The target was a T9SS type A sorting domain-containing protein from a Bacteroidota bacterium.

Target sequence: MVKIYPNPTHQNLTIEGDNLKTIRITDLLGREVFRKELQPKMSRQQIELPVLHSGVYLYTIHTINDTKSGKLLIE

Starting nanobody, numbered sequentially along the chain: EVQLVESGGGLVQAGGSLRLSCAASGSTSDWFMIGWYRQAPGKQRVVVASILSTGTLLYSNSVKGRFTISRDNAKNTVYLQMNSLKPEDTAVYYCWLLFQSNSSYWGQGTQVTVSS

Folding the sequences together gives this model.
């Protein structure tokens, strides 16, 4: 199971899960605002996002076997 | 829980059209966003078109003007009309439903292949 928090966030993001490969964040139109390769052997990873305008974004996290997407609120 | 079933994919020549359907089973109260992602071979899954619960329609720049998303509330079904198809549109197309709670569901995907 993949978890991402806090949500809402300002710039700090923690991702928990097994076999994490990548995270991608886009605006609602699909324009990429952030991408990072994750470390599959680390089940908990902290990410610092660039400064983003407040609003609703979409994250997509790829693991070896799955894709998890959801909304991310930036404040 | 919700299940999403896509249909309508297939092989079509460049310039042609296809219409995809996504039927949702189960409760969709408190939904936030429903729409279509696609994944080409060797690429990441990316959003194509979506409908927000507010009624707003959103399209990626690569499909704007060629694709139209719509929803039939009575049938709990979302459609993607794809016109002027290009080989670059070749991908597995996934239906995706996101609830206000941030719970989300994927369909199994339907293959669209556009030949030159």
């Amino acid at each position: 199971m993949v978890k991402i928090y806090p949500n809402p966030t300002h710039q700090n993001l923690t991702i928990e899960g097994d076999n994490l490969k990548t995270i991608r964040i886009t605006d609602l139109l699909g324009r990429e605002v952030f991408r990072k390769e994750l470390q599959p052997k680390m089940s908990r990873q902290q990410i610092e996002l660039p400064v983003l305008h407040s609003g609703v974004y979409l994250y997509t996290i790829h693991t070896i076997n799955d894709t998890k997407s959801g909304k991310l609120l930036i404040e | 829980e919700v299940q999403l079933v896509e249909s309508g994919g297939g092989l079509v020549q460049a310039g042609g059209s296809l219409r995809l359907s996504c039927a949702a089973s189960g409760s969709t109260s408190d939904w936030f966003m429903i729409g279509w992602y696609r994944q080409a071979p060797g690429k990441q899954r990316v959003v194509v078109a979506s409908i927000l619960s507010t009624g707003t329609l959103l399209y990626s720049n690569s499909v704007k003007g060629r694709f139209t998303i719509s929803r039939d509330n009575a049938k709990n079904t979302v459609y993607l009309q794809m016109n002027s198809l290009k080989p670059e549109d070749t991908a597995v197309y996934y239906c995706w439903l996101l609830f206000q709670s941030n719970s989300s569901y994927w369909g199994q995907g339907t293959q669209v292949t556009v030949s030159s």

All structures were modeled, and the effects on binding are predictions that have not been tested by experiment.

## Mutant 1: Phe32Trp

Phe32Trp, in CDR1, was computed to be favorable. The binder's phenylalanine had rested against target Val56 and Lys71, and tryptophan kept those contacts while also reaching target Leu28. Its larger ring probably covered more of this surface, to which even lysine can contribute through its nonpolar stem. This mutant became the baseline, the design against which new mutants were judged.

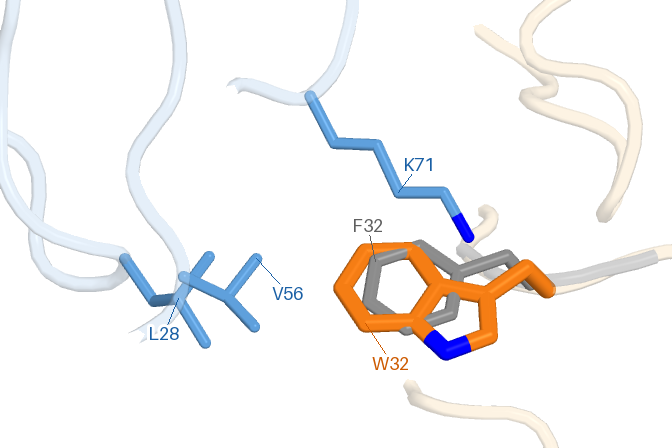
Phe32Trp is shown beside target Leu28, Val56 and Lys71, with the old side chain gray, the new one orange and target residues blue. In every panel, a dashed line is a polar contact in that particular model; the description keeps to bonds found in a majority of the models.

## Mutant 2: Leu98Asp/Asn102Asp

Leu98Asp/Asn102Asp gave a far poorer predicted binder. Both CDR3 residues had lain against target Gly70 and Lys71, and Asn102 had also hydrogen-bonded to the Lys71 backbone. The mutant could not be placed reliably on the target. Burying a charge where leucine had been would be costly, although this pair alone could not show which substitution was responsible.

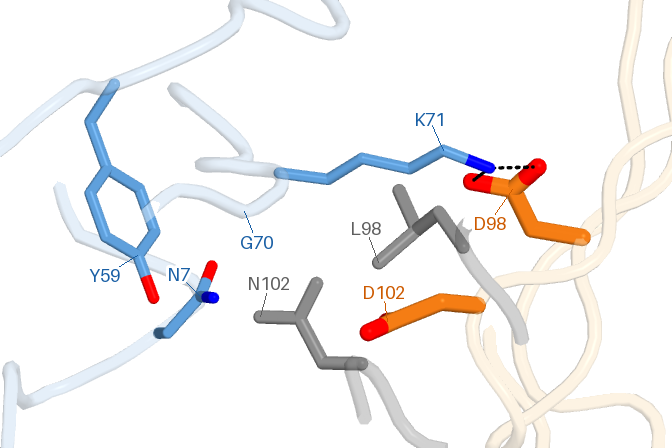
Leu98Asp/Asn102Asp is shown with target Asn7, Tyr59, Gly70 and Lys71.

## Mutant 3: Asn102Asp/Ser104His

Asn102Asp/Ser104His was computed to be strongly unfavorable. In the baseline, these CDR3 side chains had hydrogen-bonded to the backbone of one target strand, Asn102 at Lys71 and Ser104 at Ser69. No dependable binding arrangement emerged once both were replaced. A side chain that bonds to backbone must fit close to the strand, so changes in either its size or its bonding groups can matter.

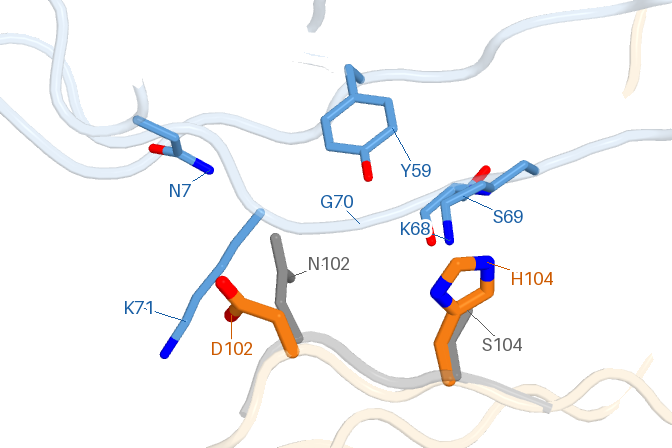
Asn102Asp/Ser104His is overlaid on the baseline pose near target Lys68, Ser69, Gly70 and Lys71.

## Mutant 4: Asn102Asp

On its own, Asn102Asp left predicted binding about the same. Aspartate, which lacks asparagine's hydrogen-donating amide, gave up the contacts with target Gly70 and Lys71 and made a backbone hydrogen bond to target Lys68. Binder Ser104 also gained a bond to Lys68, while binder Trp32 lost touch with target Leu28.

The gains and losses apparently balanced, and the baseline was kept. The result also pointed to Leu98Asp and Ser104His as the damaging substitutions in the two preceding pairs.

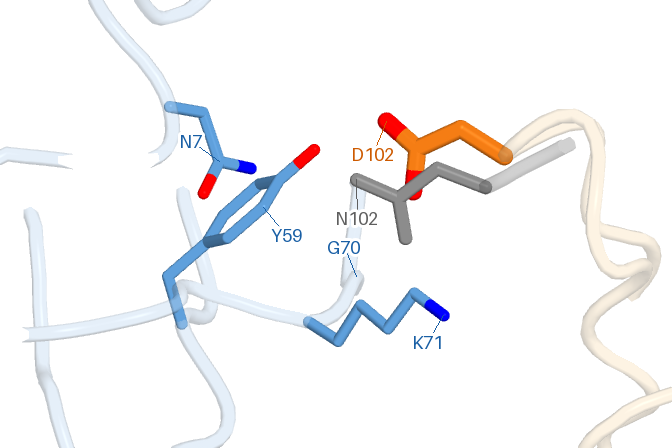
Asn102Asp is shown with target Asn7, Tyr59, Gly70 and Lys71.

## Mutant 5: Asp30Asn/Trp32Phe

The CDR1 mutant Asp30Asn/Trp32Phe was a poorer predicted binder. Position 30 had no consistent contact with the target before or after. Phenylalanine at 32 still met target Val56 and Lys71 but no longer reached Leu28. Since this reversed the first substitution, the smaller ring was the likelier cause, though an indirect effect of Asn30 could not be excluded.

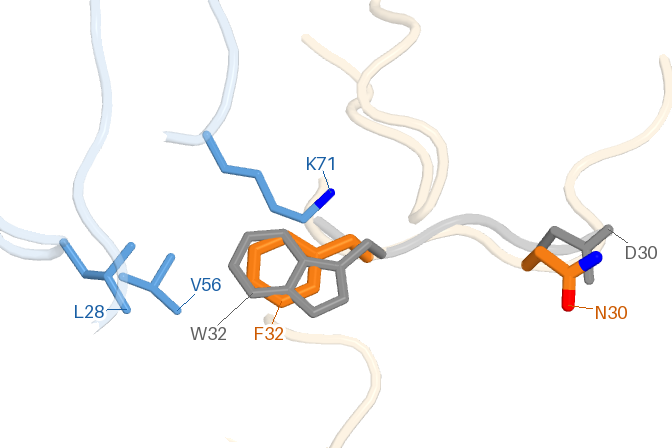
Asp30Asn/Trp32Phe is shown with target Leu28, Val56 and Lys71.

## Mutant 6: Trp31Phe

Trp31Phe was computed to be roughly neutral. Neither ring at this CDR1 position engaged the target steadily, which may explain why size mattered less here than at neighboring position 32. Binder framework residues Arg45 and Trp106 gained contact with target Thr67, without a clear predicted benefit. The baseline kept Trp31.

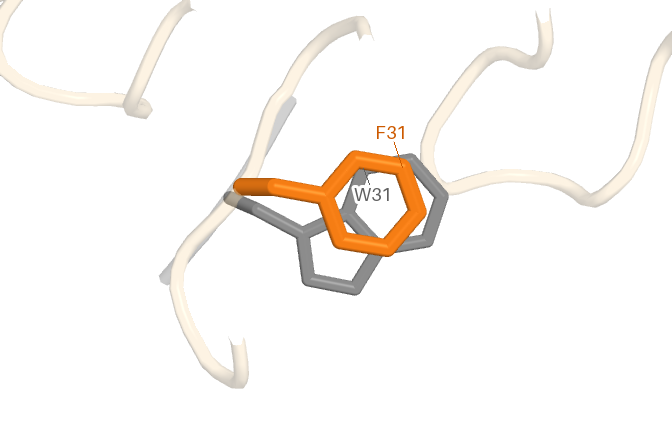
Trp31Phe is shown with no target residue near enough to be drawn.

## Mutant 7: Trp96Asn/Ser103Glu

Trp96Asn/Ser103Glu, in CDR3, produced a better predicted binder. Tryptophan had covered target Leu58, Ser69 and Gly70, whereas the smaller asparagine hydrogen-bonded to Ser69. Position 103 made no lasting contact as either residue. Elsewhere in the binder, Ser104 gained a further bond to target Ser69 and Trp106 gained contact with target Thr67, while Trp32 lost target Leu28.

A small polar side chain may have suited the Ser69 hydroxyl better than a bulky ring did. Neither substitution was tested alone, however, so the credit belonged to the pair. Both entered the baseline.

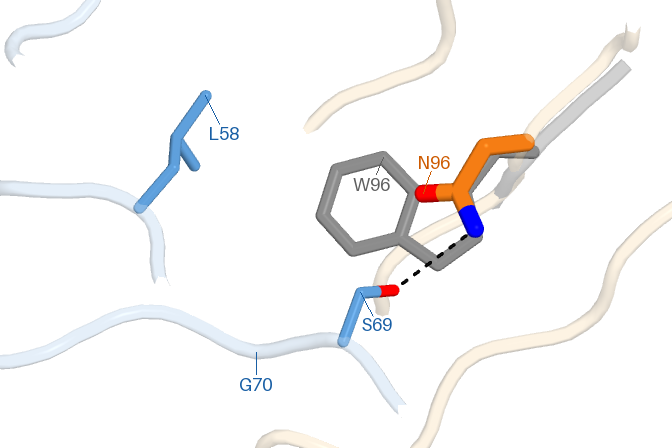
Trp96Asn is shown with target Leu58, Ser69 and Gly70.

## Mutant 8: Asn102Asp

In the new baseline, Asn102Asp was computed to be unfavorable. As before, it exchanged contacts with target Gly70 and Lys71 for a backbone bond to Lys68. This time binder Gln100 also lost its backbone bond to target Lys71, and binder Ser104 lost a bond to target Ser69.

New contacts from binder Trp32 to target Leu58 and from binder Leu98 to target Ser69 apparently did not compensate. The same substitution had been neutral earlier, so its effect seemed to depend on the surrounding loop.

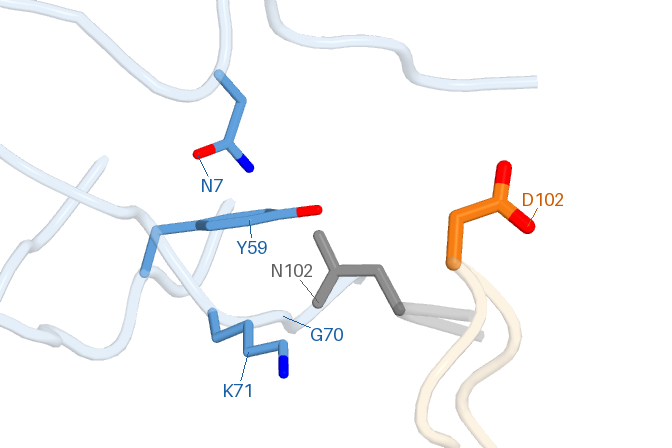
Asn102Asp is shown among target Asn7, Tyr59, Gly70 and Lys71.

## Mutant 9: Ser104His

Ser104His made the nanobody a much poorer predicted binder. Serine's hydrogen bonds to target Ser69 disappeared, and histidine leaned against target Lys68 instead. The nanobody shifted on the target, separating binder Leu58 from target Leu29 and binder Trp106 from target Ser69. The ring was probably too large for the space beside the strand, which would also account for mutant 3.

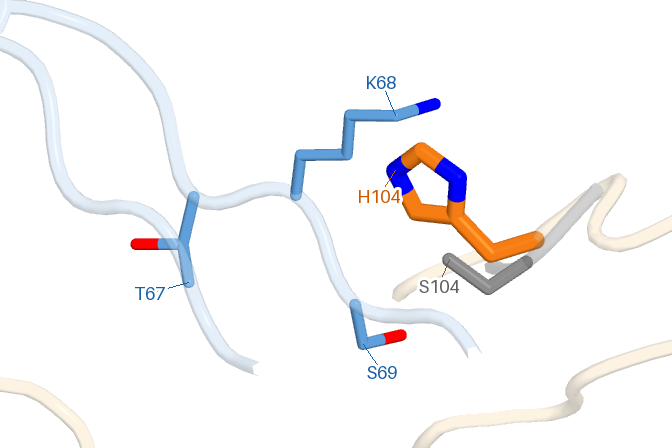
Ser104His is shown with target Thr67, Lys68 and Ser69.

## Mutant 10: Leu52Trp

The computed effect of Leu52Trp, in CDR2, was strongly unfavorable. Leucine had only grazed target Leu28, yet with tryptophan the complex could not be modeled with confidence. So light a contact did not explain so large a loss. The rigid ring may have crowded the target loop or disturbed CDR2 itself.

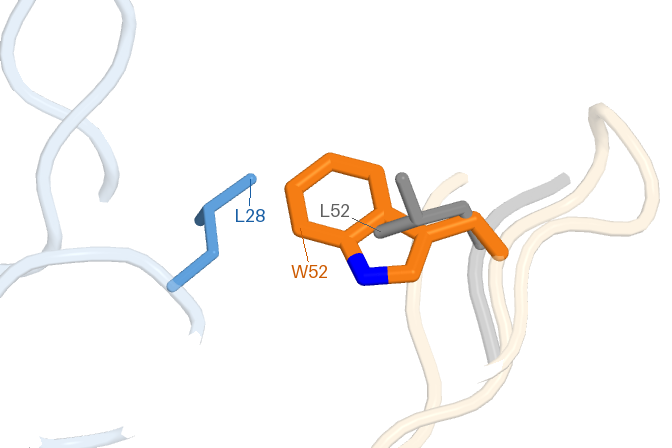
Leu52Trp is overlaid on the baseline pose beside target Leu28.

## Mutant 11: Met33Arg/Gln100Leu

Met33Arg/Gln100Leu was a far poorer predicted binder. Met33 in CDR1 had rested against target Leu58, and Gln100 in CDR3 had made a backbone hydrogen bond to target Lys71. The mutant's position on the target was uncertain. Arginine brought charge to a hydrophobic contact and leucine replaced a polar residue near a lysine, so either could have been responsible.

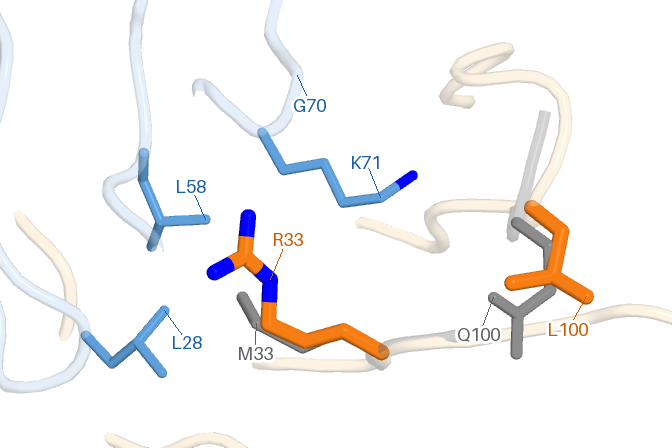
Met33Arg/Gln100Leu is overlaid on the baseline pose with target Leu28, Leu58, Gly70 and Lys71.

## Mutant 12: Leu58Asp/Ser104Trp

Leu58Asp/Ser104Trp was computed to be highly unfavorable. The binder's Leu58, in CDR2, had nestled against target Leu28 and Leu29, while its Ser104 had bonded to target Ser69. No reliable complex was obtained. Aspartate is a poor partner for leucines, and tryptophan is bulkier even than the histidine tried at 104, but their effects could not be separated.

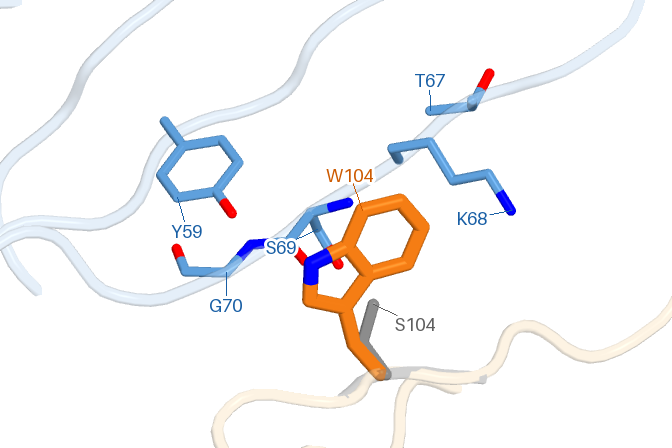
Ser104Trp is overlaid on the baseline pose near target Thr67, Lys68, Ser69 and Gly70.

## Mutant 13: Ser104Arg

Ser104Arg also gave a much poorer predicted binder. It removed the hydroxyl that had bonded to target Ser69, and the mutant found no convincing fit. Positive charge near target Lys68 and Lys71 may have contributed. The simpler inference, covering histidine and tryptophan too, was that this position needed a small side chain.

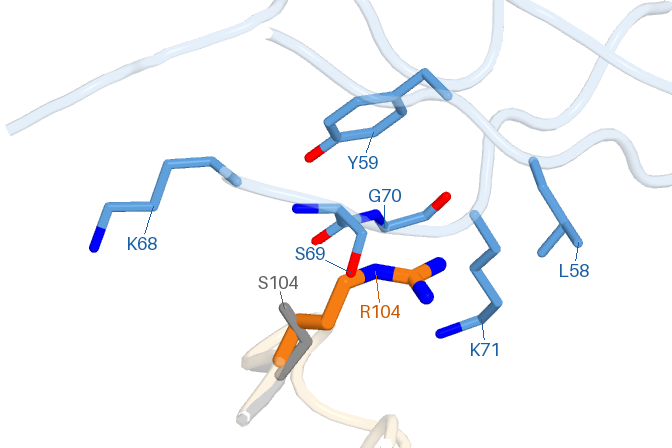
Ser104Arg is overlaid on the baseline pose near target Lys68, Ser69, Gly70 and Lys71.

## Mutant 14: Leu98Ala/Asn102Lys

Leu98Ala/Asn102Lys proved strongly unfavorable in the computation. Both original side chains had lain against target Gly70 and Lys71, with Asn102 bonding to the Lys71 backbone, and the mutant could not be positioned with any certainty. Alanine may have left a gap over the glycine, which has no side chain to fill it. The new lysine might also have been repelled by the target's lysines.

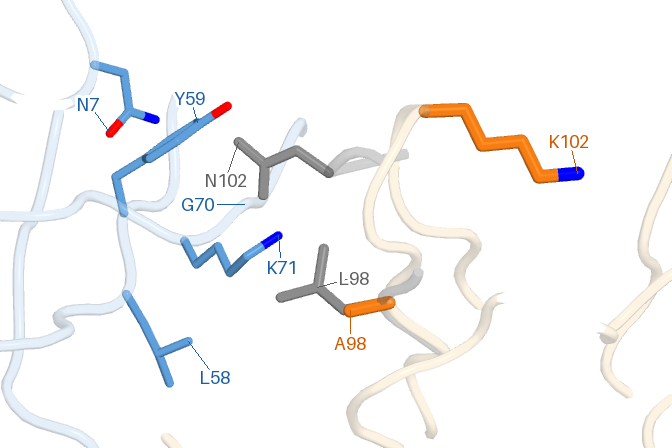
Leu98Ala/Asn102Lys is overlaid on the baseline pose near target Leu58, Tyr59, Gly70 and Lys71.

## Mutant 15: Leu58Met/Asn102Asp

Leu58Met/Asn102Asp was a better predicted binder. Methionine kept leucine's contacts with target Leu28 and Leu29 and extended to Gly30. Asp102 again traded target Gly70 and Lys71 for a backbone bond to Lys68.

Binder Trp32 gained contact with target Leu58 and Gly70, and framework Tyr37 formed a hydrogen bond to target Ser69. In exchange, binder Asn96 lost its bond to Ser69, binder Gln100 lost its backbone bond to target Lys71, and binder Gln44 no longer lay against target Arg24.

Asn102Asp alone had been unfavorable in this same baseline, so Leu58Met appeared to make the difference, perhaps because a longer, flexible hydrophobic chain followed the target loop more closely. Whether methionine needed Asp102 alongside it was not tested. Both were carried forward.

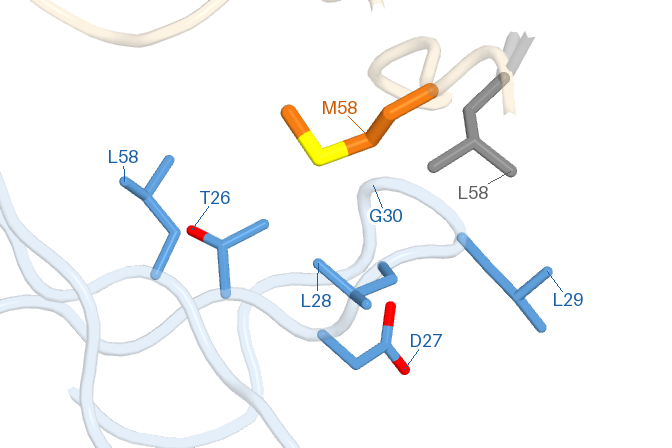
Leu58Met is shown with target Thr26, Asp27, Leu28, Leu29, Gly30 and Leu58.

## Mutant 16: Tyr59Thr/Leu98Gly

Tyr59Thr/Leu98Gly was computed to be very unfavorable. Binder Tyr59, in CDR2, had only brushed target Leu29 and Gly30, whereas binder Leu98 had covered target Ser69 and Gly70. The mutant had no well-defined place on the target. Aspartate, alanine and now glycine at 98 had each accompanied a large predicted loss, suggesting a need for hydrophobic bulk, although each came with a second substitution.

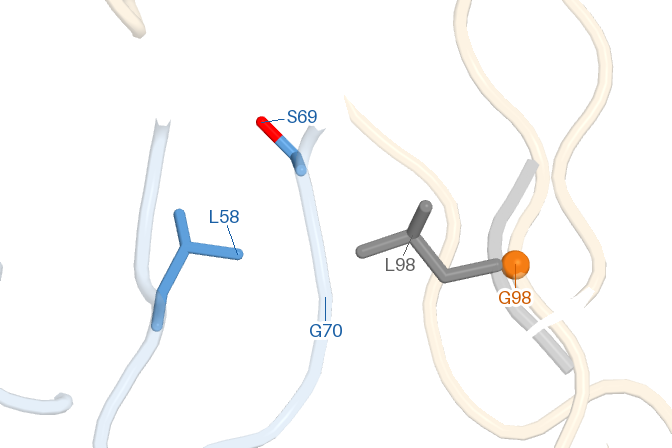
Leu98Gly is overlaid on the baseline pose with target Leu58, Ser69 and Gly70.

## Mutant 17: Leu52Thr/Leu57Asp

A far poorer predicted binder resulted from Leu52Thr/Leu57Asp in CDR2. In this baseline, binder Leu52 sat against target Leu28 and binder Leu57 touched it lightly. Replacing them left no trustworthy model of the complex. Both new residues were more polar and probably made a worse cover for the target's leucine, though their shares of the loss were unknown.

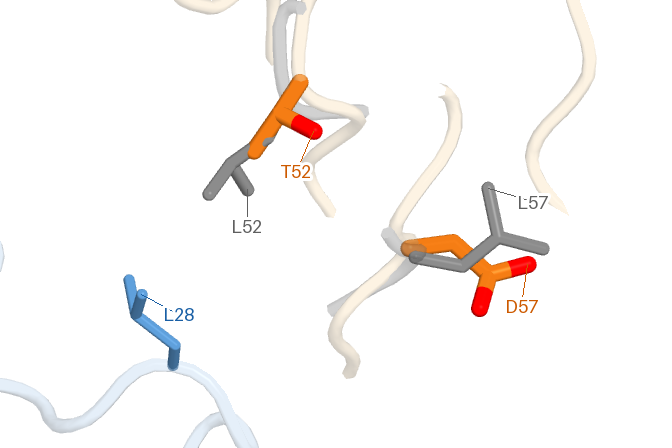
Leu52Thr/Leu57Asp is overlaid on the baseline pose beside target Leu28.

## Mutant 18: Leu52Gly

Leu52Gly was computed to be strongly unfavorable. It removed the side chain that had met target Leu28, and the binding arrangement became uncertain. Glycine may also have loosened CDR2. Together with the tryptophan and threonine results, this suggested that position 52 called for a medium-sized hydrophobic residue.

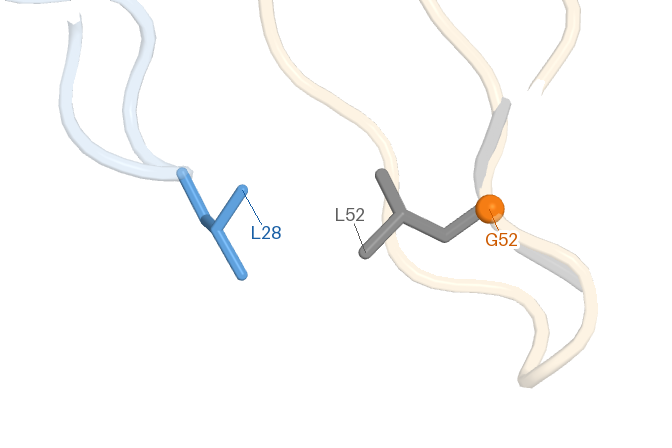
Leu52Gly is overlaid on the baseline pose beside target Leu28.

## What the predictions favored

The best design was mutant 15, carrying Phe32Trp/Leu58Met/Trp96Asn/Asn102Asp/Ser103Glu. It was a far better predicted binder than the starting nanobody, with a confidently modeled interface.

Final sequence: EVQLVESGGGLVQAGGSLRLSCAASGSTSDWWMIGWYRQAPGKQRVVVASILSTGTLMYSNSVKGRFTISRDNAKNTVYLQMNSLKPEDTAVYYCNLLFQSDESYWGQGTQVTVSS

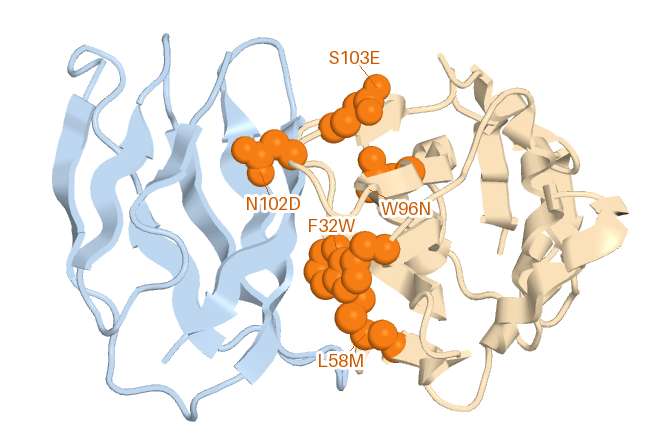
The final complex is shown with the target pale blue, the binder pale orange and side chains that differ from the start as orange spheres.

The predictions favored well-fitted hydrophobic side chains over the target's Leu28–Gly30 loop and nearby Val56 and Leu58. In the binder, this meant a large aromatic ring at 32, leucine at 52, and methionine at 33 and 58.

Along the target's Thr67–Lys71 strand, they favored binder Leu98 over Ser69 and Gly70, flanked by hydrogen-bonding partners. In the final model, binder Trp106 bonded to target Thr67, Asp102 and the small Ser104 to Lys68, Tyr37 to Ser69, and Gln100 to Lys71. The framework also bonded through Gln44 to target Thr22 and Arg24, and through Lys64 to the target Leu29 backbone. Asn96 and Glu103 were supported only as a pair, and Asp102 was part of a gain only alongside Met58.

The clearest things to avoid were large side chains at binder position 104 and much larger or smaller ones at 52. On the weaker evidence of paired substitutions, the predictions also disfavored shrinking Leu98 or placing charge at binder positions 33, 57, 58 and 98.